# Fitting a helical minibinder to a DsrE/DsrF-like protein

A protein surface that mixes aromatic rings with polar and charged groups poses two problems at once: a partner must cover the greasy atoms, yet leave the polar ones with something to bond to. The site considered here, on a bacterial DsrE/DsrF-like family protein, is such a surface.

Target sequence: MSKTAIVIYSDPKANSEEALGRVFNAMFLAYELKDKEQEVALIFQGTGVRWVSELTNPAHPANALYNAISDKVAGACLGCADVFGATEDVKSTGVSLVGDKAIPGTSGVIDLSRYLDEGYRLVTF

The starting binder had 64 residues, arranged as two helices joined by a loop.

Starting sequence: GRREEARELIESFEAWTRAFRRYLRENPDDDDDDDDRYYKRLLRAMARILPFFKRRLRALLRNS

In silico complex, binder last:
Amino acid sequence: MSKTAIVIYSDPKANSEEALGRVFNAMFLAYELKDKEQEVALIFQGTGVRWVSELTNPAHPANALYNAISDKVAGACLGCADVFGATEDVKSTGVSLVGDKAIPGTSGVIDLSRYLDEGYRLVTF
Amino acid sequence: GRREEARELIESFEAWTRAFRRYLRENPDDDDDDDDRYYKRLLRAMARILPFFKRRLRALLRNS
Repeated sequence: MSKTAIVIYSDPKANSEEALGRVFNAMFLAYELKDKEQEVALIFQGTGVRWVSELTNPAHPANALYNAISDKVAGACLGCADVFGATEDVKSTGVSLVGDKAIPGTSGVIDLSRYLDEGYRLVTF
Repeated sequence: GRREEARELIESFEAWTRAFRRYLRENPDDDDDDDDRYYKRLLRAMARILPFFKRRLRALLRNS
């Protein structure tokens, strides 16, 4: 059975069609994989952590798509949220901030290598 | 189920599109505000993207 980790790195602050296209396609892939009953983990990392507060806003056009796959969200990178100033915004959404890989000088990050060890394919947006 | 969820997504995209078109009619273009110009450009990009996702959702309904 296929396992896929979808990692969103694109930055909503880029304020571009490309950033918007990337986040929609990432979530739509998650939707299609969920529809096929495949294991999927949606992860926000790097500047991608800034998407969480926007996608959970009911006024955002992608909010309904986000809600349809929100049960597949594994979390947002804690150390990334600290670096990019998104920590309080993510906390307000209830999405988990995950820092299970210890990195000195940070709050920790999401351990993507463990997903590979567990047989996940990694795709990035 | 999944068919109901896909229909709800399509309806949500259509509702957003209607609200956006209403917003444009009620707020005609005015070239004297750069912030409004950027905001409308972003919203137009969203409106261009949504039809592609609606078509993909409809295809899933036909094949499920």

All complexes described here were modelled, so the contacts and binding outcomes are predictions rather than measurements. Each step introduced one or more mutations into the template, meaning the best design up to that point. Mutations always refer to the binder, and target residues are labelled as such.

## The faces of the two helices

Step 1 placed an aromatic residue on each helix with A6F/L57Y. The starting binder could not be positioned reliably on the target, so neither original residue had assignable contacts. Computed binding went down, and the mutant's position was just as uncertain.

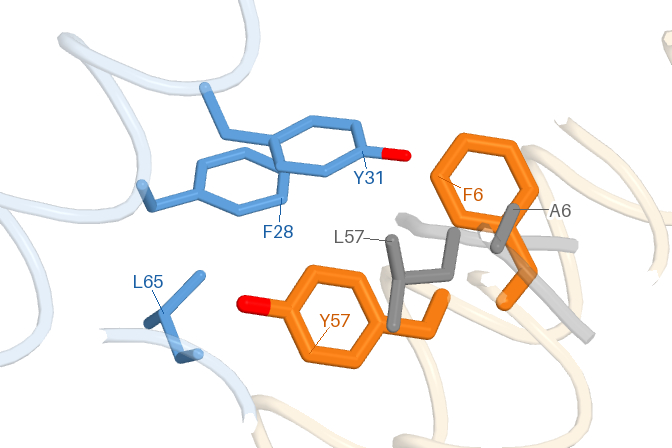
A6F/L57Y near target F28, Y31 and L65, with old side chains in gray, new ones in orange and target residues in blue. Dashes in these pictures mark polar contacts in a single prediction; the text goes by what most predictions agree on, which may be fewer bonds.

Step 2, L9H, exchanged a helix 1 leucine with no known partners for a polar ring. Predicted binding was reduced. Lost hydrophobicity may have mattered, but there was no dependable geometry to confirm it.

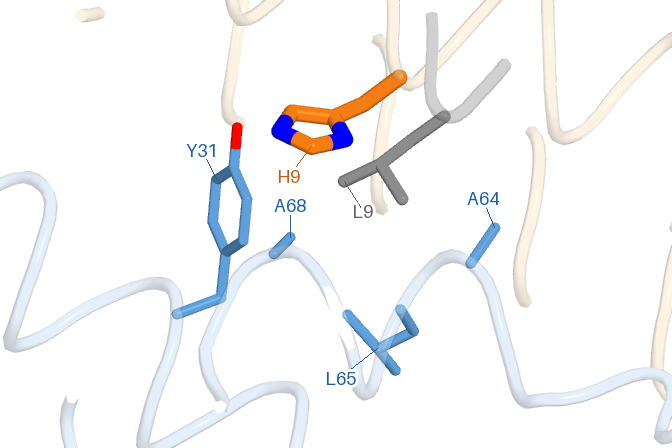
L9H beside target Y31, A64, L65 and A68.

In step 3, F20D put a carboxylate in place of a helix 1 phenyl ring, also without established contacts. Predicted binding was essentially unchanged. A binder with no settled position perhaps had little to lose.

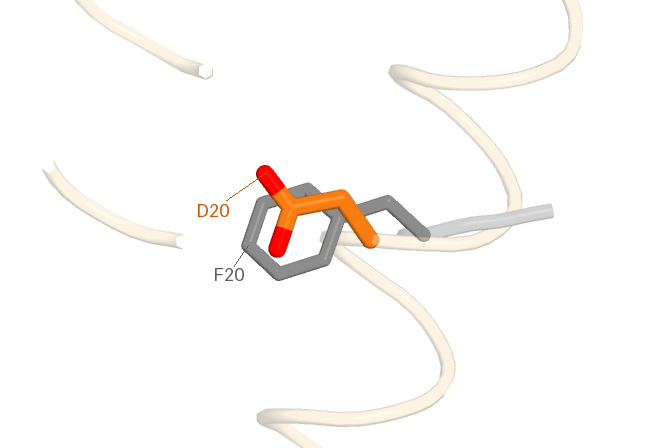
F20D, with no target residue close enough to be drawn.

Step 4, L9V/A45I/R48N, shortened the leucine, enlarged an alanine and removed a positive charge, all at positions with undefined contacts. Computed binding stayed about level, and the placement remained unresolved.

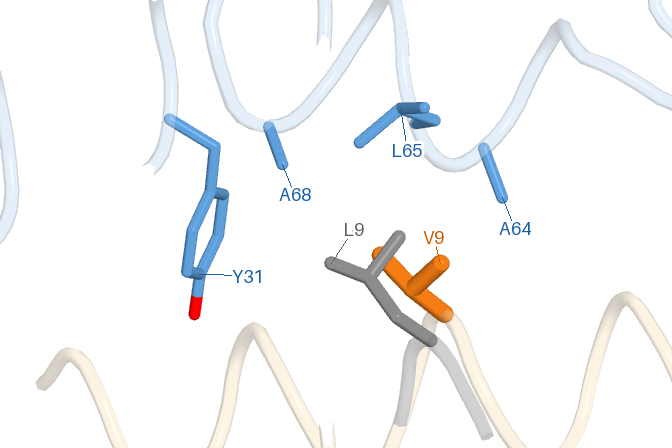
L9V with target Y31, A64, L65 and A68.

Step 5 made W16V/L50M, one mutation on each helix of the same unplaced template. Predicted binding hardly moved. Both new side chains rested against target P61, but these contacts brought no evident advantage, and the mutations were not kept.

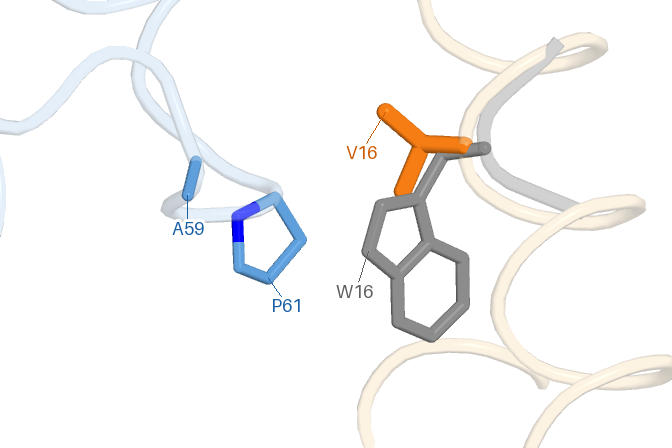
W16V near target A59 and P61.

Step 6, R2E/L9S/A45E, introduced two acids and a small hydroxyl side chain where no partners could be assigned. The combination was computed to be unfavorable. No reliable complex emerged to show which mutation was responsible.

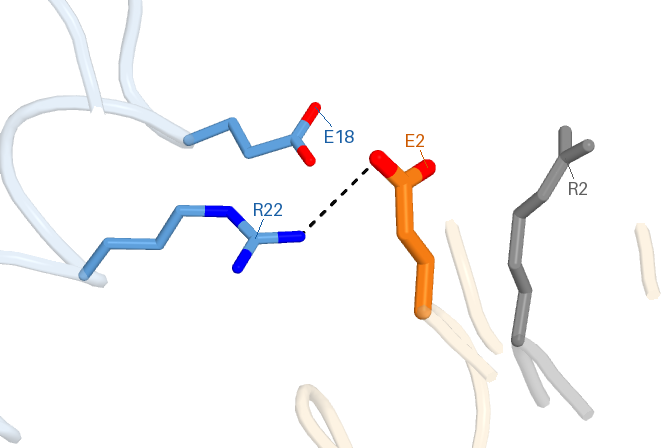
R2E near target E18 and R22, with the old binder laid onto the new pose.

Step 7, A6I/L42M, enlarged an alanine on helix 1 and swapped a helix 2 leucine for flexible methionine, again with no prior contacts to go on. Predicted binding was far stronger, and this design became the template. The binder now had a defined position, with I6 against target Y31 and M42 against target N15. Added packing at two separate spots may have settled it, though neither mutation was tested alone.

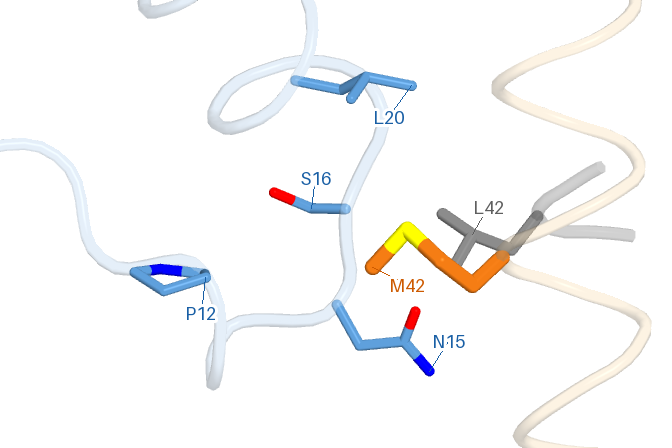
L42M among target P12, N15, S16 and L20.

## The aromatic center and its polar border

Step 8, F13I, replaced the helix 1 ring that lay against target F24. The modelled interface deteriorated. I13 made no lasting contact, binder I49 lost target F24, and binder L9 lost target A68. New contacts formed at the border, from Y38 to target N15 and from R48 and I49 to target E17. Isoleucine probably lacked the reach and flat face needed to meet the target ring.

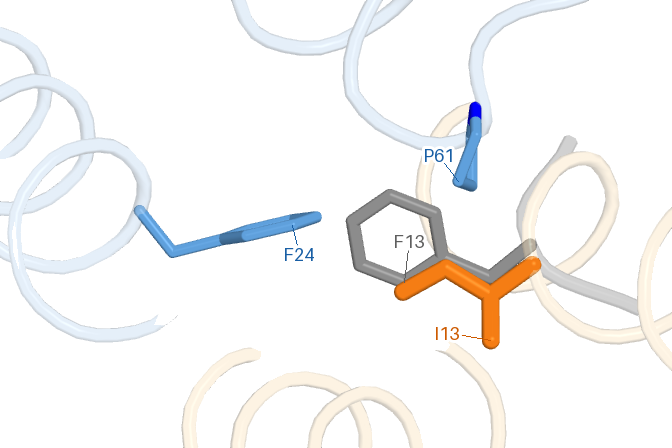
F13I beside target F24 and P61.

In step 9, R41D reversed the charge of a helix 2 residue that only grazed target N15. Computed binding held steady, and the template kept its arginine. The aspartate had no persistent partner, suggesting that the glancing contact had been worth little.

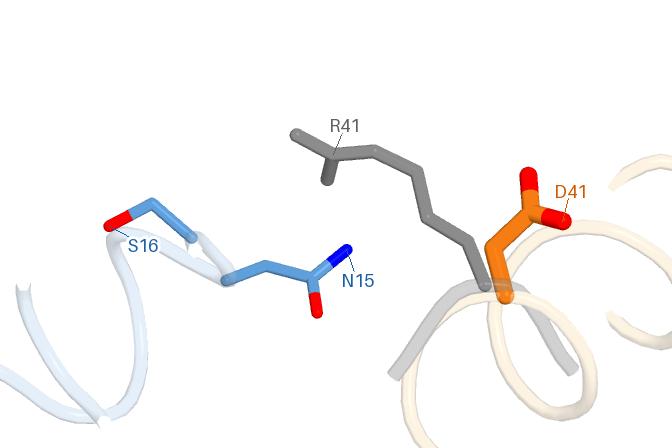
R41D near target N15 and S16.

Step 10, L50F/L57A/L60D, altered three helix 2 leucines. L50 had touched target F24 and P61, L57 target F28, and L60 target F28 and Y31. Computed binding went down sharply, and the binder no longer had a reliable position. Crowding at 50, a cavity at 57 and a charge against aromatic rings at 60 were all plausible causes.

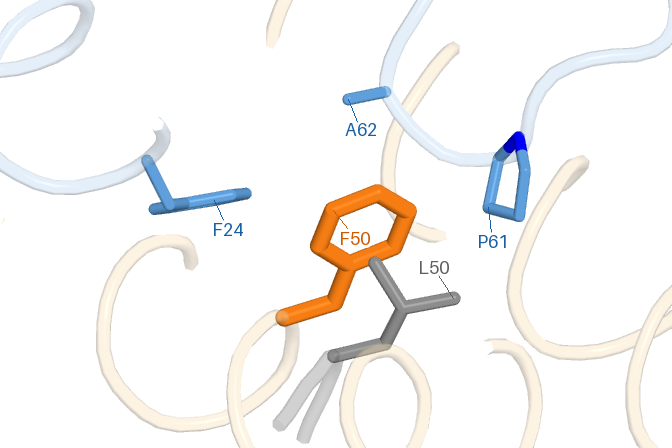
L50F with target F24, P61 and A62.

Step 11 combined F13W/I49H. Both original residues had contacted target F24, and I49 also met target L20. Predicted binding was much weaker, with no trustworthy arrangement of the complex. A bulkier ring and a polar imidazole may have fitted poorly around target F24, though their effects could not be separated.

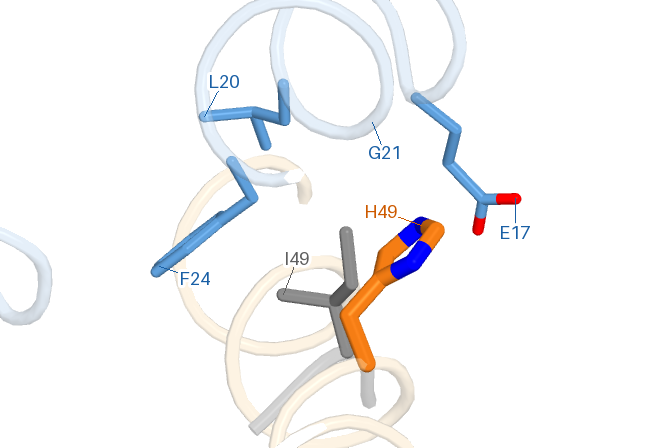
I49H among target E17, L20, G21 and F24.

Step 12, F13V/L57F, removed the ring facing target F24 and added one in place of the leucine on target F28. The exchange was computed to be unfavorable. F57 kept target F28 and reached target L65, but V13 lost contact, and binder W16 lost its hydrogen bond to the backbone of target A59. As with isoleucine, a branched aliphatic residue at 13 seemed unable to stand in for phenylalanine.

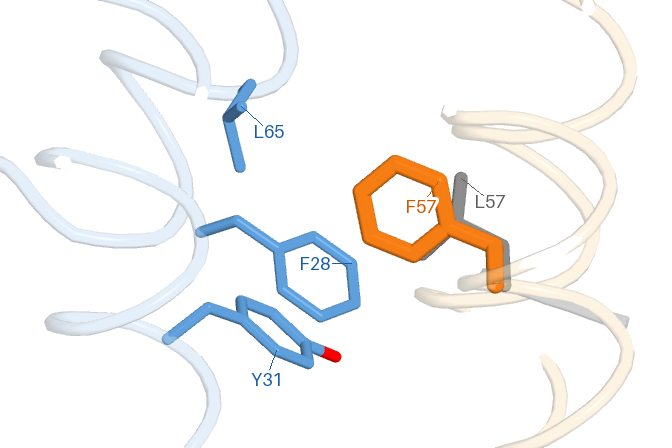
L57F beside target F28, Y31 and L65.

Step 13 put three serines on helix 2 with A45S/R48S/R56S. A45 had brushed target E17 and L20, and R48 had formed a salt bridge with target E17. R56 had lain across target F28, hydrogen-bonded to target N25 and paired with target E32.

Predicted binding was reduced. S45 made only light contacts, S48 hydrogen-bonded to target E17, and S56 retained only target F28. Binder F13 gained target P61, while L9 and F53 lost target A68 and F28, respectively. Losing both salt bridges was a likely cost, since serine offers neither the charge nor the length of arginine.

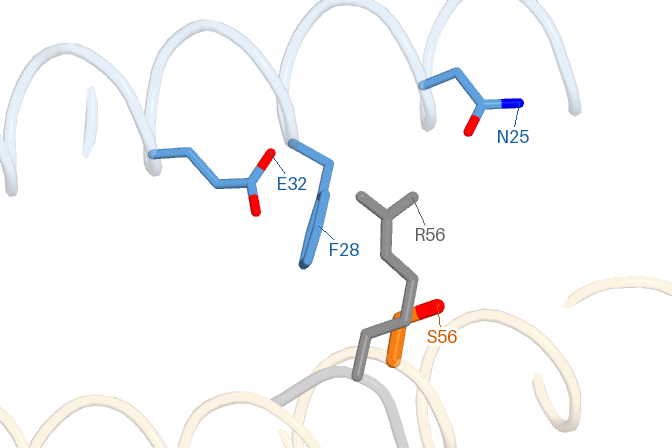
R56S with target N25, F28 and E32.

Step 14 was E5F/Y38N/R56L. E5 had packed against and hydrogen-bonded to target Y31, Y38 had touched target N15, and R56 had engaged target N25, F28 and E32.

Computed binding went down. F5 spread over target Y31, A64, L65 and A68, but N38 had no steady partner and L56 only skimmed target F28. Binder I6 and L9 both lost target Y31, R2 shifted from target D35 to target E32, and F13 and A45 picked up target P61 and S16, respectively. The new ring may have displaced its neighbors, and its packing apparently did not repay the polar bonds given up.

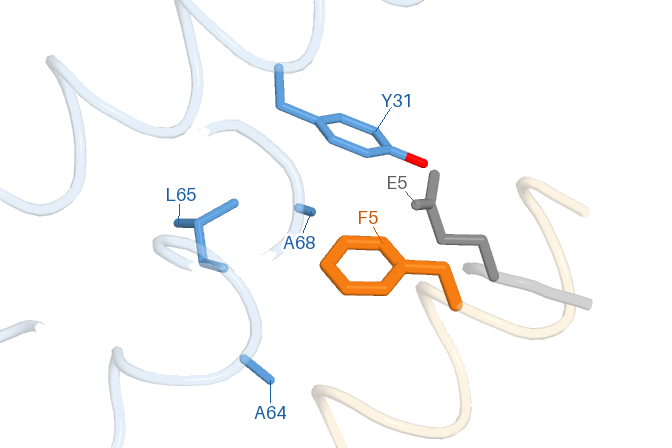
E5F beside target Y31, A64, L65 and A68.

Step 15, I6F/F13M/I49M, changed shapes while keeping all three positions hydrophobic. I6 had met target Y31, F13 target F24, and I49 target L20 and F24. The modelled interface deteriorated severely, leaving the binder's placement uncertain. Greasiness alone seemed insufficient at one or more of these positions.

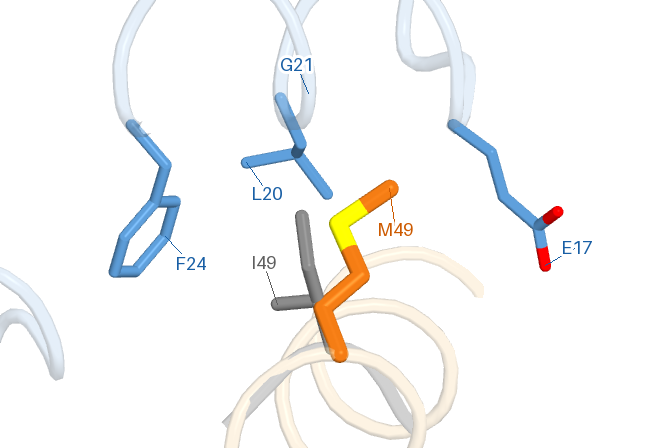
I49M near target E17, L20, G21 and F24.

## The binder's loop and outer positions

In step 16, Y38D replaced the helix 2 tyrosine that leaned on target N15. Predicted binding was improved, and the mutation joined A6I/L42M in the template. D38 made no stable target contact, so direct interactions did not explain the gain. Longer-range attraction to nearby target K13 was one possibility.

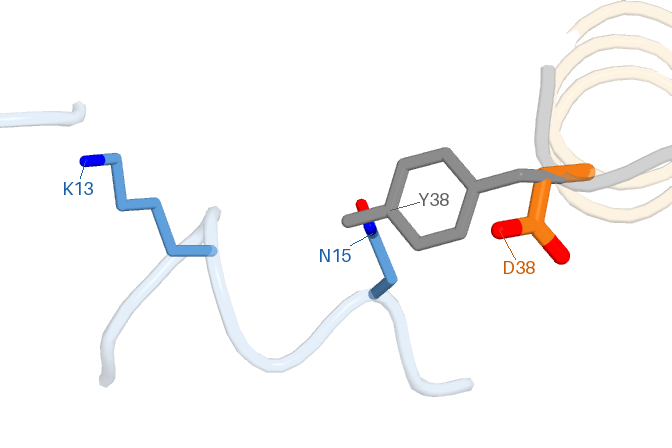
Y38D near target K13 and N15.

Step 17, E26D/D33S/F52Y, changed one residue each in helix 1, the loop and helix 2, none in regular contact with the target. Computed binding went up, and all three were carried forward. The new residues also stayed off the target, but binder F13 gained target L65, and W16 traded its hydrogen bond to the target A59 backbone for packing on target A59 and H60. This suggested an indirect adjustment of the fit, attributable to no single mutation.

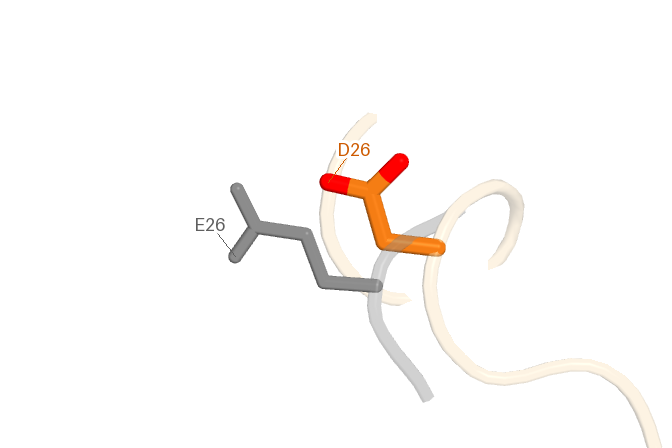
E26D, with the old binder laid onto the new pose and no target residue near enough to be drawn.

## The surface from target F28 to target P61

Step 18 made L9V/L57E. L9 had nestled among target Y31, A64, L65 and A68, while L57 covered target F28. Predicted binding was far weaker, and the complex lost its defined arrangement. Valine may have underfilled the first site, or glutamate may have been costly against the aromatic ring. L9V had been part of a neutral combination in step 4, but that template had no settled interface to disrupt.

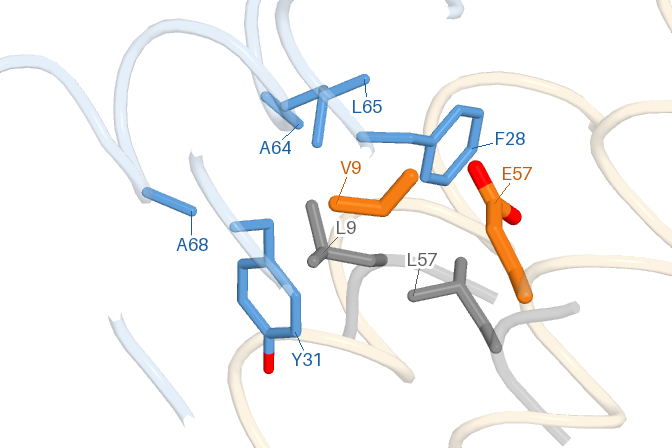
L9V/L57E with target F28, Y31, A64, L65 and A68.

Step 19, F20H, substituted a smaller, more polar ring for the phenylalanine resting on target P61. It was computed to be strongly unfavorable. H20 held no steady contact, binder W16 lost target A59 and H60, and F13 lost target L65, although M46 gained target H60. Aromatic faces pack well against proline, and this pairing probably steadied helix 1. The indifference to F20D in step 3 likely reflected the lack of an established contact then.

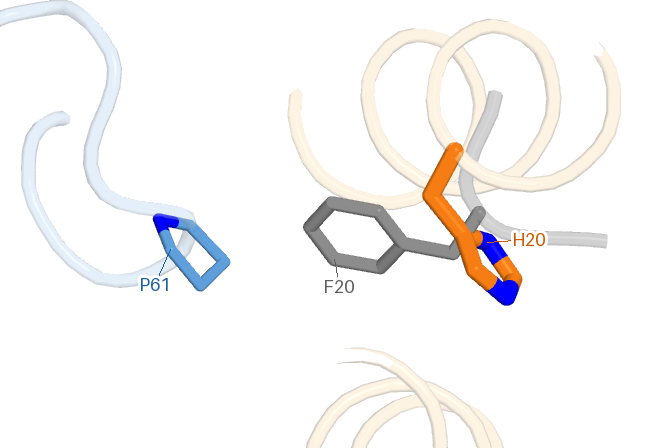
F20H beside target P61.

## What this target wants from a binder

The best design overall came from step 17 and carried A6I/E26D/D33S/Y38D/L42M/F52Y. Its predicted binding was far stronger than that of the start, and its interface was modelled with confidence.

Final sequence: GRREEIRELIESFEAWTRAFRRYLRDNPDDDDSDDDRDYKRMLRAMARILPYFKRRLRALLRNS

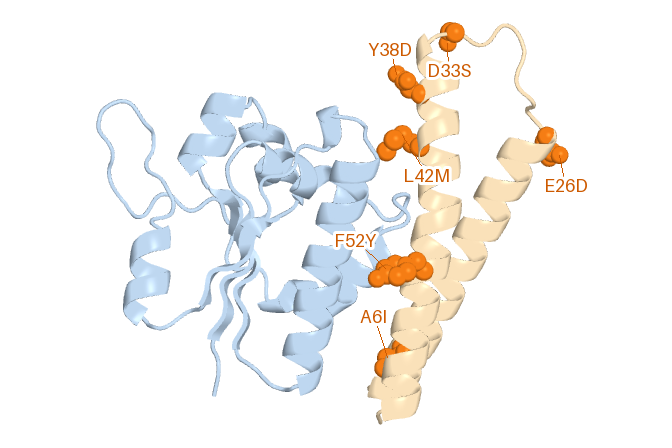
The whole final complex, with the target in pale blue, the binder in pale orange and side chains that differ from the start as orange spheres.

The predictions favored a closely fitted hydrophobic face built from both helices. On helix 1, that meant isoleucine at 6 and leucine at 9 around target Y31, phenylalanine at 13 against target F24 and L65, and aromatic rings at 16 and 20 over target P61. Single mutations supported F13 and F20 most directly. On helix 2, nonpolar M42, M46, I49, L50, F53, L57 and L60 covered the strip formed by target L20, F24, F28 and Y31, though M46 and F53 were never varied.

Around that face, the favored design met target D35, E17 and E32 with arginines at 2, 48 and 56, respectively, and offered target Y31 a hydrogen bond from E5. Position 41 tolerated a charge reversal, and aspartate was preferred to tyrosine at 38.

The predictions argued against shrinking the central side chains, making them polar or charged, or trading the salt-bridging arginines for neutral residues. Designs that added larger rings to the established interface also fared worse. Much of this evidence came from combined mutations, so it speaks more firmly to the overall pattern than to any one substitution.